Fitting a helical minibinder to an ABM domain-containing protein

A hydrophobic patch bordered by lysines poses two chemical problems at once. A binder has to cover the nonpolar surface while accommodating long, flexible side chains whose charged tips need water or a polar partner. The site considered here, on an ABM domain-containing protein from Gammaproteobacteria, was such a patch. All structures and effects below came from structure prediction rather than measurement, and real binding may differ.

Target sequence: MTILFINAGLKLTNNSDRSYTIEQLHKLVTETVKEKGCQHFQILANKENPNNFTLWERWDNEDYLKSHFEKPHTKAYLAKKLTEIMYIEKLEAM

Starting binder, 68 residues: DPPILTPKEFEFLDYAYADLMVVAFSYMISSGKEKKKWKKKFEKLVAYFRKEFAKKGLDFNEVLKAFN

Folding the sequences together gives this model.
């Protein structure tokens, strides 16, 4: 099992408040970094497209990322429909 | 105008969306035979929710918009 790097692009949904969404993303980060197998989980705003956000993630392996999708805090965030996924890139160290 | 939903009906829509997104993410990051397994799981879950929405008189197409 190899270290898994994730680069995910998020876009603020129509009618979602940006400040509230950032608050909820920080809550997601706070809970996610506590998860077993989470090495890094960071949310960044795009300076040129302020309603676009980037997640930089690192997991011990892919199974921990799949477990992350099932966590109550992850599902609770998704249910709010504050952002949509533009892309997910699954990466490995060179 | 869309029908007024009860709090439980809103909650059901949100859970349906979240459950479908979990499976969609797992599909997107998987490869090989695992990707085929997740595709089948997504199709089964769509069929389940389509039936459940029909029983409740709820518009399932609103949930599906997020998935193309």
């Amino acid at each position: 099992m190899t270290i898994l790097f994730i680069n995910a692009g998020l876009k603020l949904t129509n009618n979602s408040d940006r400040s509230y969404t950032i608050e909820q993303l920080h809550k997601l980060v706070t809970e996610t970094v506590k998860e077993k197998g989470c090495q890094h989980f960071q949310i960044l705003a795009n300076k040129e497209n302020p309603n676009n956000f980037t997640l930089w993630e690192r997991w011990d392996n892919e199974d921990y990322l799949k477990s992350h999708f099932e966590k109550p805090h992850t599902k609770a965030y998704l249910a709010k429909k504050l952002t949509e996924i533009m892309y997910i890139e699954k990466l490995e160290a060179m | 105008d869309p029908p007024i939903l009860t709090p439980k009906e809103f909650e059901f829509l949100d859970y349906a969306y979240a459950d479908l997104m979990v499976v969609a993410f797992s599909y997107m990051i998987s490869s090989g035979k695992e990707k085929k397994k997740w595709k089948k799981k997504f199709e089964k879950l769509v069929a389940y929710f389509r039936k459940e929405f029909a029983k409740k008189g709820l518009d399932f197409n609103e949930v599906l918009k997020a998935f193309n």

In the starting model, the binder laid its first helix across target residues L65, F69, L78, A79 and I85, with the target lysines K66, K75, K81 and K90 around them. Each variant was made from the best design so far, the incumbent, and compared with it.

The first variant, Y17R, replaced a binder tyrosine that rested on target L78 and K81. It was predicted to diminish binding greatly, and the start remained the incumbent. No reliable complex emerged, so new contacts could not be read, but arginine plausibly gave up ring packing while bringing positive charge close to a lysine.

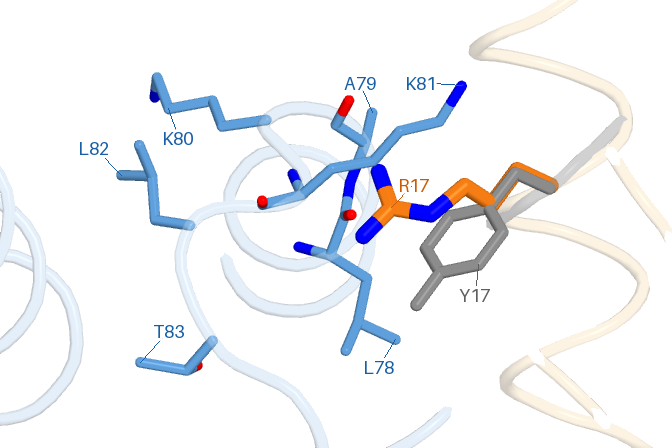
Y17R is overlaid on the incumbent's pose near target L78 and K81, with the old side chain gray, the new one orange and target residues blue. Only one of the repeated predictions is pictured each time, with dashes for its possible hydrogen bonds; the discussion ignores those that don't recur across predictions.

L13Y/S31A/E34I changed three peripheral binder positions: L13 grazed target K81, S31 lay in a loop without a steady partner, and E34, on the second helix, brushed target K66. Predicted binding was sharply diminished, and the binder could not be placed with confidence. Such sparse original contacts did not explain the loss.

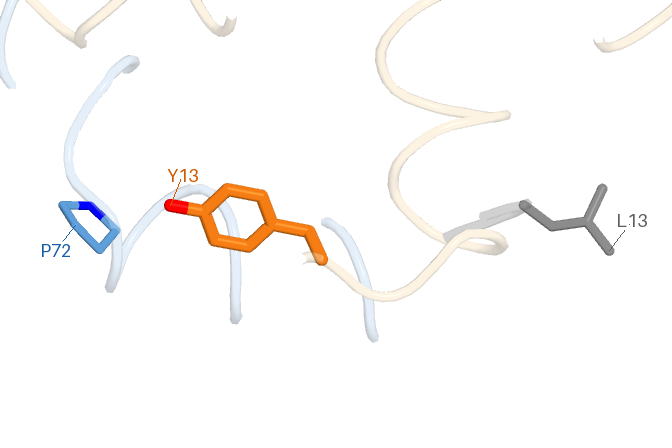
L13Y is overlaid on the incumbent's pose, with target P72.

S26Y put a large ring in place of a binder serine that only just reached target F69. The mutation was predicted to diminish binding. The binding mode became uncertain, perhaps because there was too little room for tyrosine beside that phenylalanine.

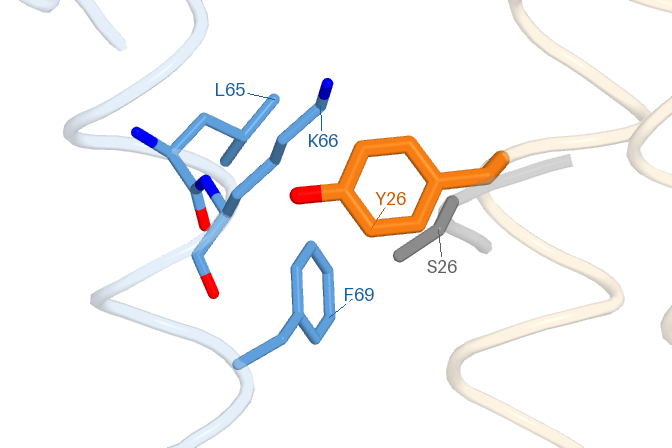
S26Y is shown with target L65, K66 and F69.

Y17F/F25L/I29S altered three packing residues. Binder Y17 lay on target L78 and K81, and binder F25 on target F69, L78 and I85. Binder I29 met target L65, K66 and F69 and made a backbone hydrogen bond to K90. Together the mutations were expected to diminish binding severely, leaving no dependable pose. Serine would cover much less nonpolar surface than isoleucine, although its effect was not isolated.

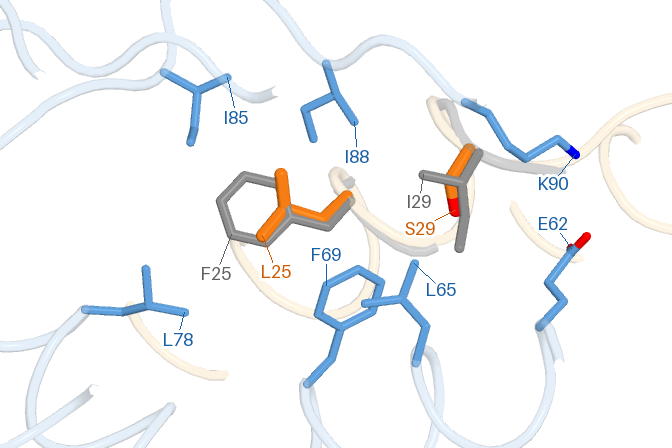
I29S and F25L are overlaid on the incumbent's pose near target L65, F69, L78 and I85.

In D14Y/M21T/E34W, the binder lost an aspartate that touched target A79 and formed a salt bridge with K81, along with two residues in light contact with target L78 and K66, respectively. The prediction was for greatly diminished binding, with no trustworthy arrangement of the chains. Removing two acids near lysines may have cost attraction, but the added bulk or the threonine could also have mattered.

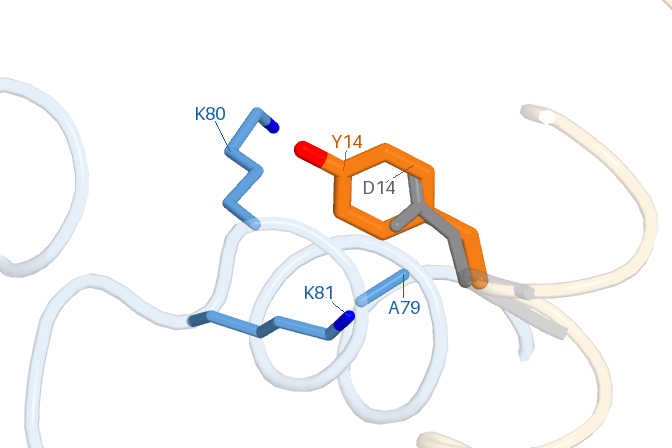
D14Y is overlaid on the incumbent's pose beside target A79, K80 and K81.

F25K exchanged the binder ring lying against target F69, L78 and I85 for lysine. This single change was predicted to diminish binding strongly. The complex was too uncertain to inspect, but a charge among those three hydrophobic residues would probably lose its water without gaining a partner.

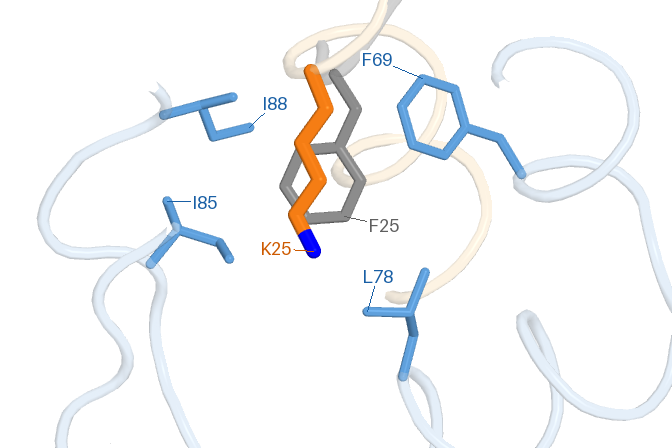
F25K is overlaid on the incumbent's pose among target F69, L78, I85 and I88.

L13K/I29E placed charges at binder L13, which skimmed target K81, and binder I29, which sat against target L65, K66 and F69. Modelled binding was again much diminished, and no clear pose formed. Burial of the glutamate was a likely cost, possibly compounded by repulsion between the new lysine and target K81.

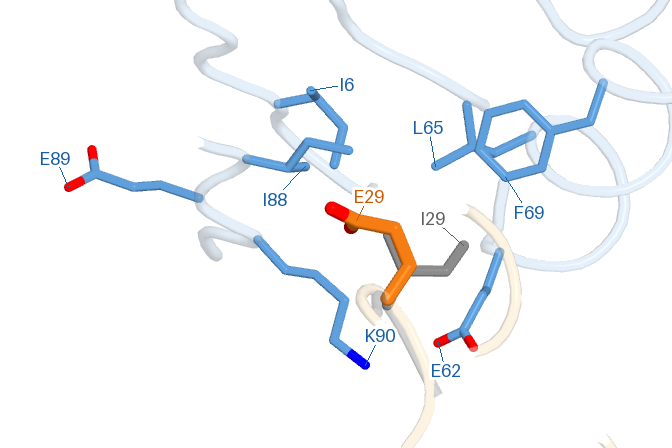
I29E is overlaid on the incumbent's pose near target E62, L65, F69 and K90.

L13E/V22I/F25D changed the same marginal leucine, enlarged a binder valine that touched target F69 and K75, and replaced the ring over target F69, L78 and I85. The combination was predicted to diminish binding, and its placement was unreliable. Aspartate seemed poorly suited to the hydrophobic patch, though the contacts did not reveal why the loss was milder than with F25K.

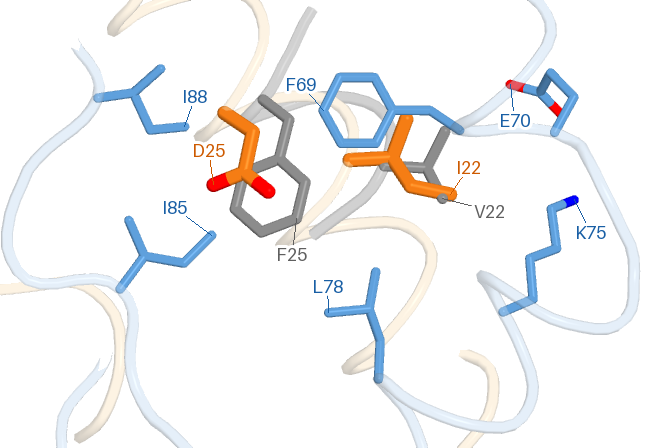
V22I and F25D are shown with target F69, K75, L78 and I85.

Y17E/D19Q removed both the binder ring on target L78 and K81 and the aspartate that paired with target K75. Binding was expected to be heavily diminished, and the chains found no convincing fit. An acid near target K81 apparently could not make up for the combined loss of packing and a salt bridge.

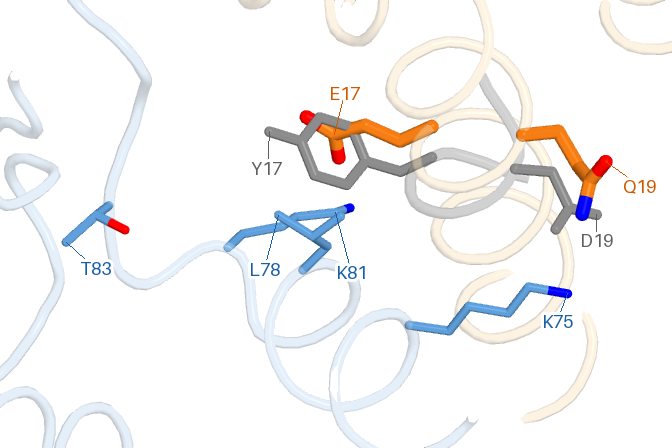
Y17E and D19Q are shown with target K75, L78 and K81.

Y17Q put a neutral, polar side chain at that same position facing target L78 and K81. It was predicted to diminish binding greatly, without yielding a reliable complex. Since glutamine and arginine both fared badly, loss of the tyrosine was a better common explanation than charge repulsion.

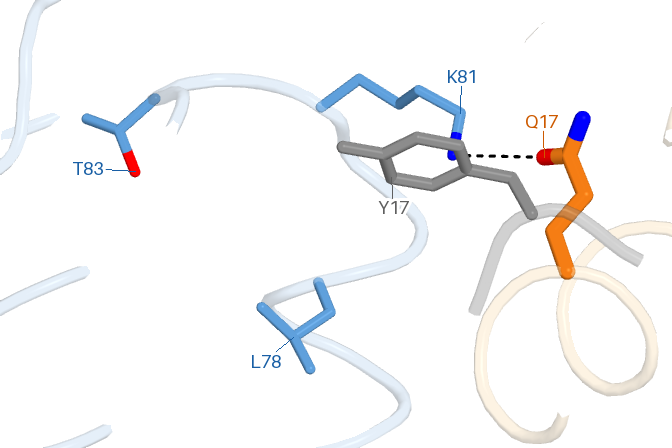
Y17Q is shown with target L78, K81 and T83.

Y17M/E34Y offered target L78 and K81 a methionine in place of the ring and replaced the binder glutamate at the edge of target K66. The pair diminished predicted binding and left the pose in doubt. The loss was smaller than in the other variants at position 17, perhaps because methionine retained some nonpolar packing, although the second mutation clouded the comparison.

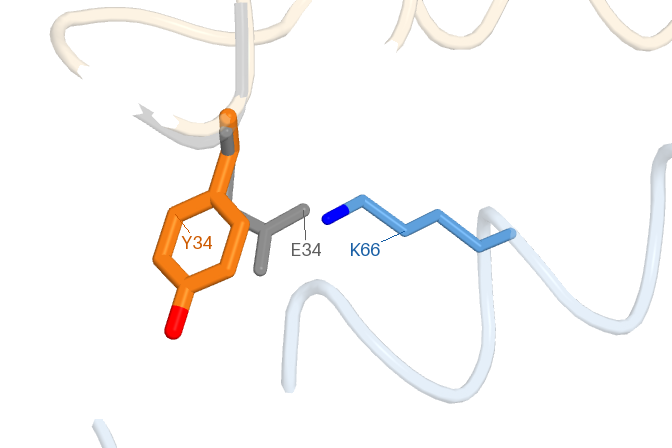
E34Y is overlaid on the incumbent's pose beside target K66.

W38Y, still made from the starting design, shrank a tryptophan on the binder's second helix that scarcely reached target K66. It was predicted to boost binding greatly and became the incumbent. The tyrosine settled against K66, and binder F25 gained contact with target I88. The smaller side chain may have let the whole binder seat more closely.

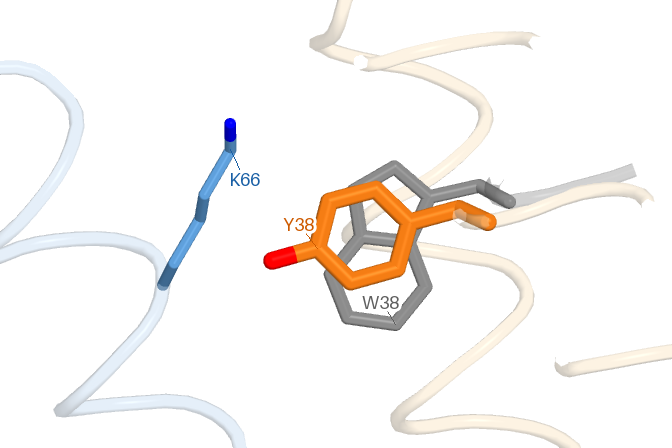
W38Y is shown with target K66.

F25I/I29M kept both binder positions hydrophobic. In the new incumbent, F25 touched target F69, L78, I85 and I88, while I29 touched target L65, K66, F69 and K90. The exchange was predicted to diminish binding. Isoleucine no longer reached target I88, whereas methionine picked it up, lost K66 and kept the backbone hydrogen bond to K90. Elsewhere, binder Y17 and M21 gained packing on target A79 and L78, binder Y15 and A18 lost it, and the salt bridge from binder D14 broke. Side-chain shape seemed to affect the seating of the entire helix.

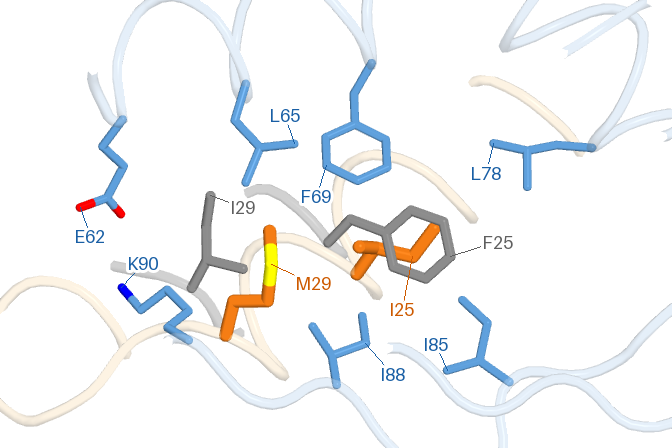
I29M and F25I are shown with target L65, F69, L78, I85 and I88.

I29K replaced only the binder isoleucine nestled among target L65, K66, F69 and K90. Predicted binding was drastically diminished, with no credible pose. Lysine was probably doubly unsuitable, bringing charge onto a nonpolar surface and close to two like charges.

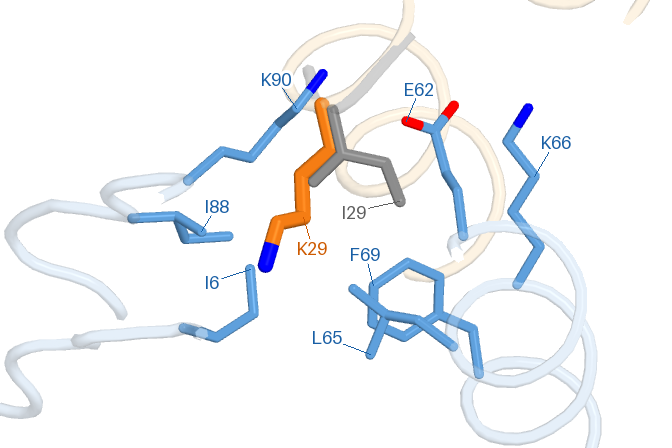
I29K is overlaid on the incumbent's pose among target L65, K66, F69 and K90.

Y15A/F25L removed two binder rings, one on target A79 and the other on target F69, L78, I85 and I88. This variant was predicted to boost binding, and both mutations were carried forward. Leucine held the same partners except I88, while alanine made no lasting contact. Binder D14 lost its hold on target A79 and K81, and binder A18 left target L78. These losses did not explain the gain, and neither mutation could be credited alone, but position 25 evidently did not have to be aromatic.

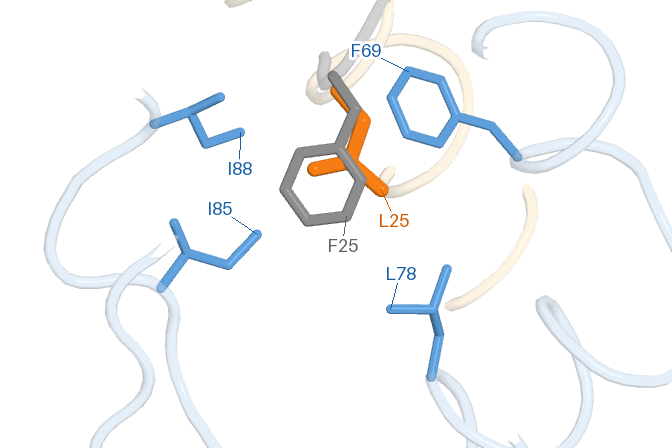
F25L is shown with target F69, L78, I85 and I88.

F10Q/L13S/A15N made three binder residues polar, none of which had a steady target partner in the incumbent. The trio boosted predicted binding and became the new incumbent. Q10 stayed clear of the target, while S13 and N15 lightly touched target K81 and A79. Binder D14 regained target A79 and its salt bridge with K81, and binder A18 traded target K75 for L78. Polar groups may have suited these probably exposed positions and helped the neighboring residues settle, though their separate contributions were unknown.

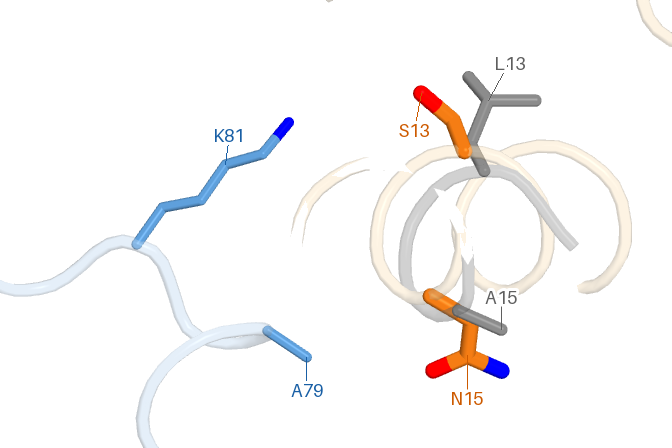
L13S and A15N are shown with target A79 and K81.

Y38E substituted glutamate for the binder tyrosine resting on target K66. Predicted binding was essentially unchanged, so the incumbent kept its tyrosine. Glutamate made only glancing contact with K66, while binder I29 gained packing against target K90. The earlier benefit of W38Y may therefore have owed more to removing tryptophan than to any special tyrosine contact.

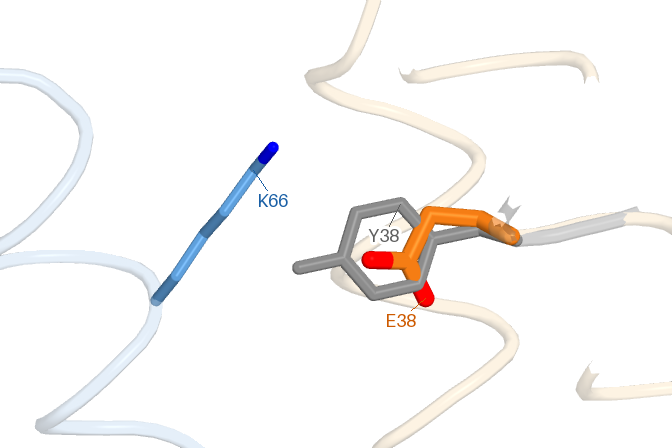
Y38E is shown with target K66.

V22Q/I29S changed the binder valine on target F69, E70 and K75 and the isoleucine now surrounded by target E62, L65, K66, F69 and I88. It was predicted to diminish binding steeply, and no dependable complex formed. Both mutations presumably withdrew hydrophobic cover from target F69.

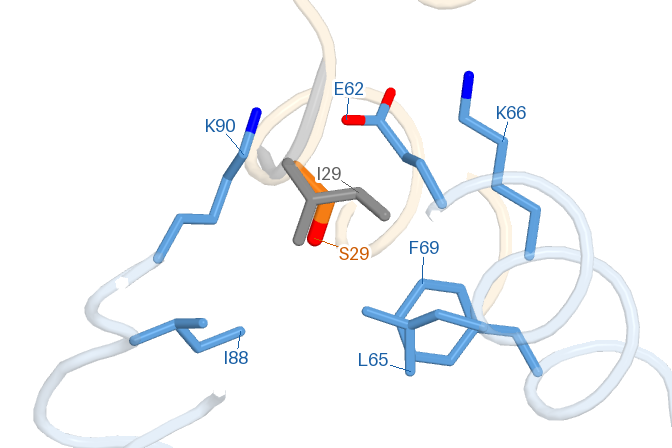
I29S is overlaid on the incumbent's pose near target L65, K66, F69 and I88.

V22D/I29W put an acid and a bulky ring at those same two positions flanking target F69. Binding was expected to be greatly diminished, and the binder's position was unresolved. Aspartate may have been repelled by target E70 or resisted burial, and tryptophan may have been too large.

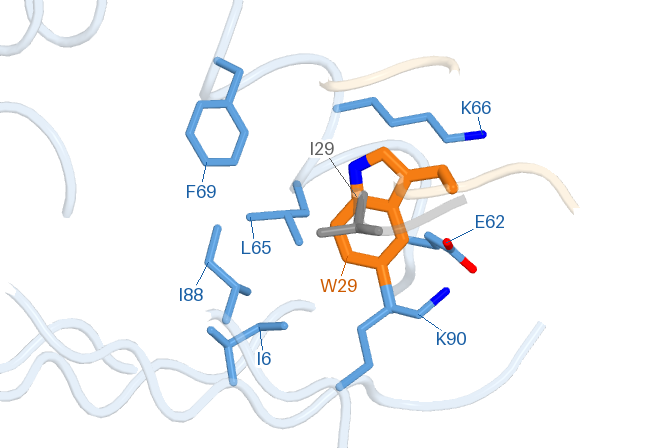
I29W is shown with target L65, K66, F69, I88 and K90.

The best design overall was the incumbent established by F10Q/L13S/A15N. It differed from the start by F10Q/L13S/Y15N/F25L/W38Y, a combination predicted to boost binding greatly.

Final sequence: DPPILTPKEQEFSDNAYADLMVVALSYMISSGKEKKKYKKKFEKLVAYFRKEFAKKGLDFNEVLKAFN

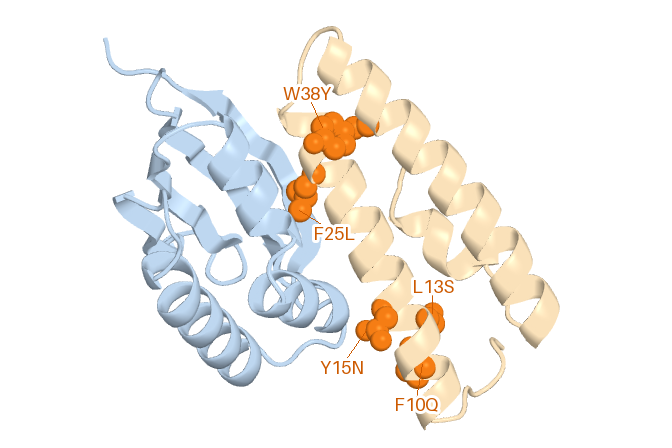
The whole final complex is shown with the target pale blue, the binder pale orange and the side chains that differ from the start as orange spheres.

Taken together, the predictions favored a hydrophobic stripe along the binder's first helix. Binder V22, L25 and I29 surrounded target F69, while binder Y17, A18, M21 and L25 covered target L78. Tyrosine was preferred at position 17 and isoleucine at 29, where the backbone also hydrogen-bonded to target K90. Position 25 accepted leucine or phenylalanine, and valine remained at 22, although it was never varied alone. At the rim, binder D14 paired with target K81, and target K66 received a hydrogen bond from binder S30, a salt bridge from E34 and packing from Y38.

The predictions also favored polar residues at binder positions 10, 13 and 15 as a group, and tyrosine or glutamate at 38, where the original tryptophan fared worse. They disfavored charged or strongly polar replacements at 17, 25 and 29, and probably at 22, as well as a large ring at 26. The preferred binder met the target's nonpolar center with well-fitted hydrophobic side chains and kept its charges at the edge.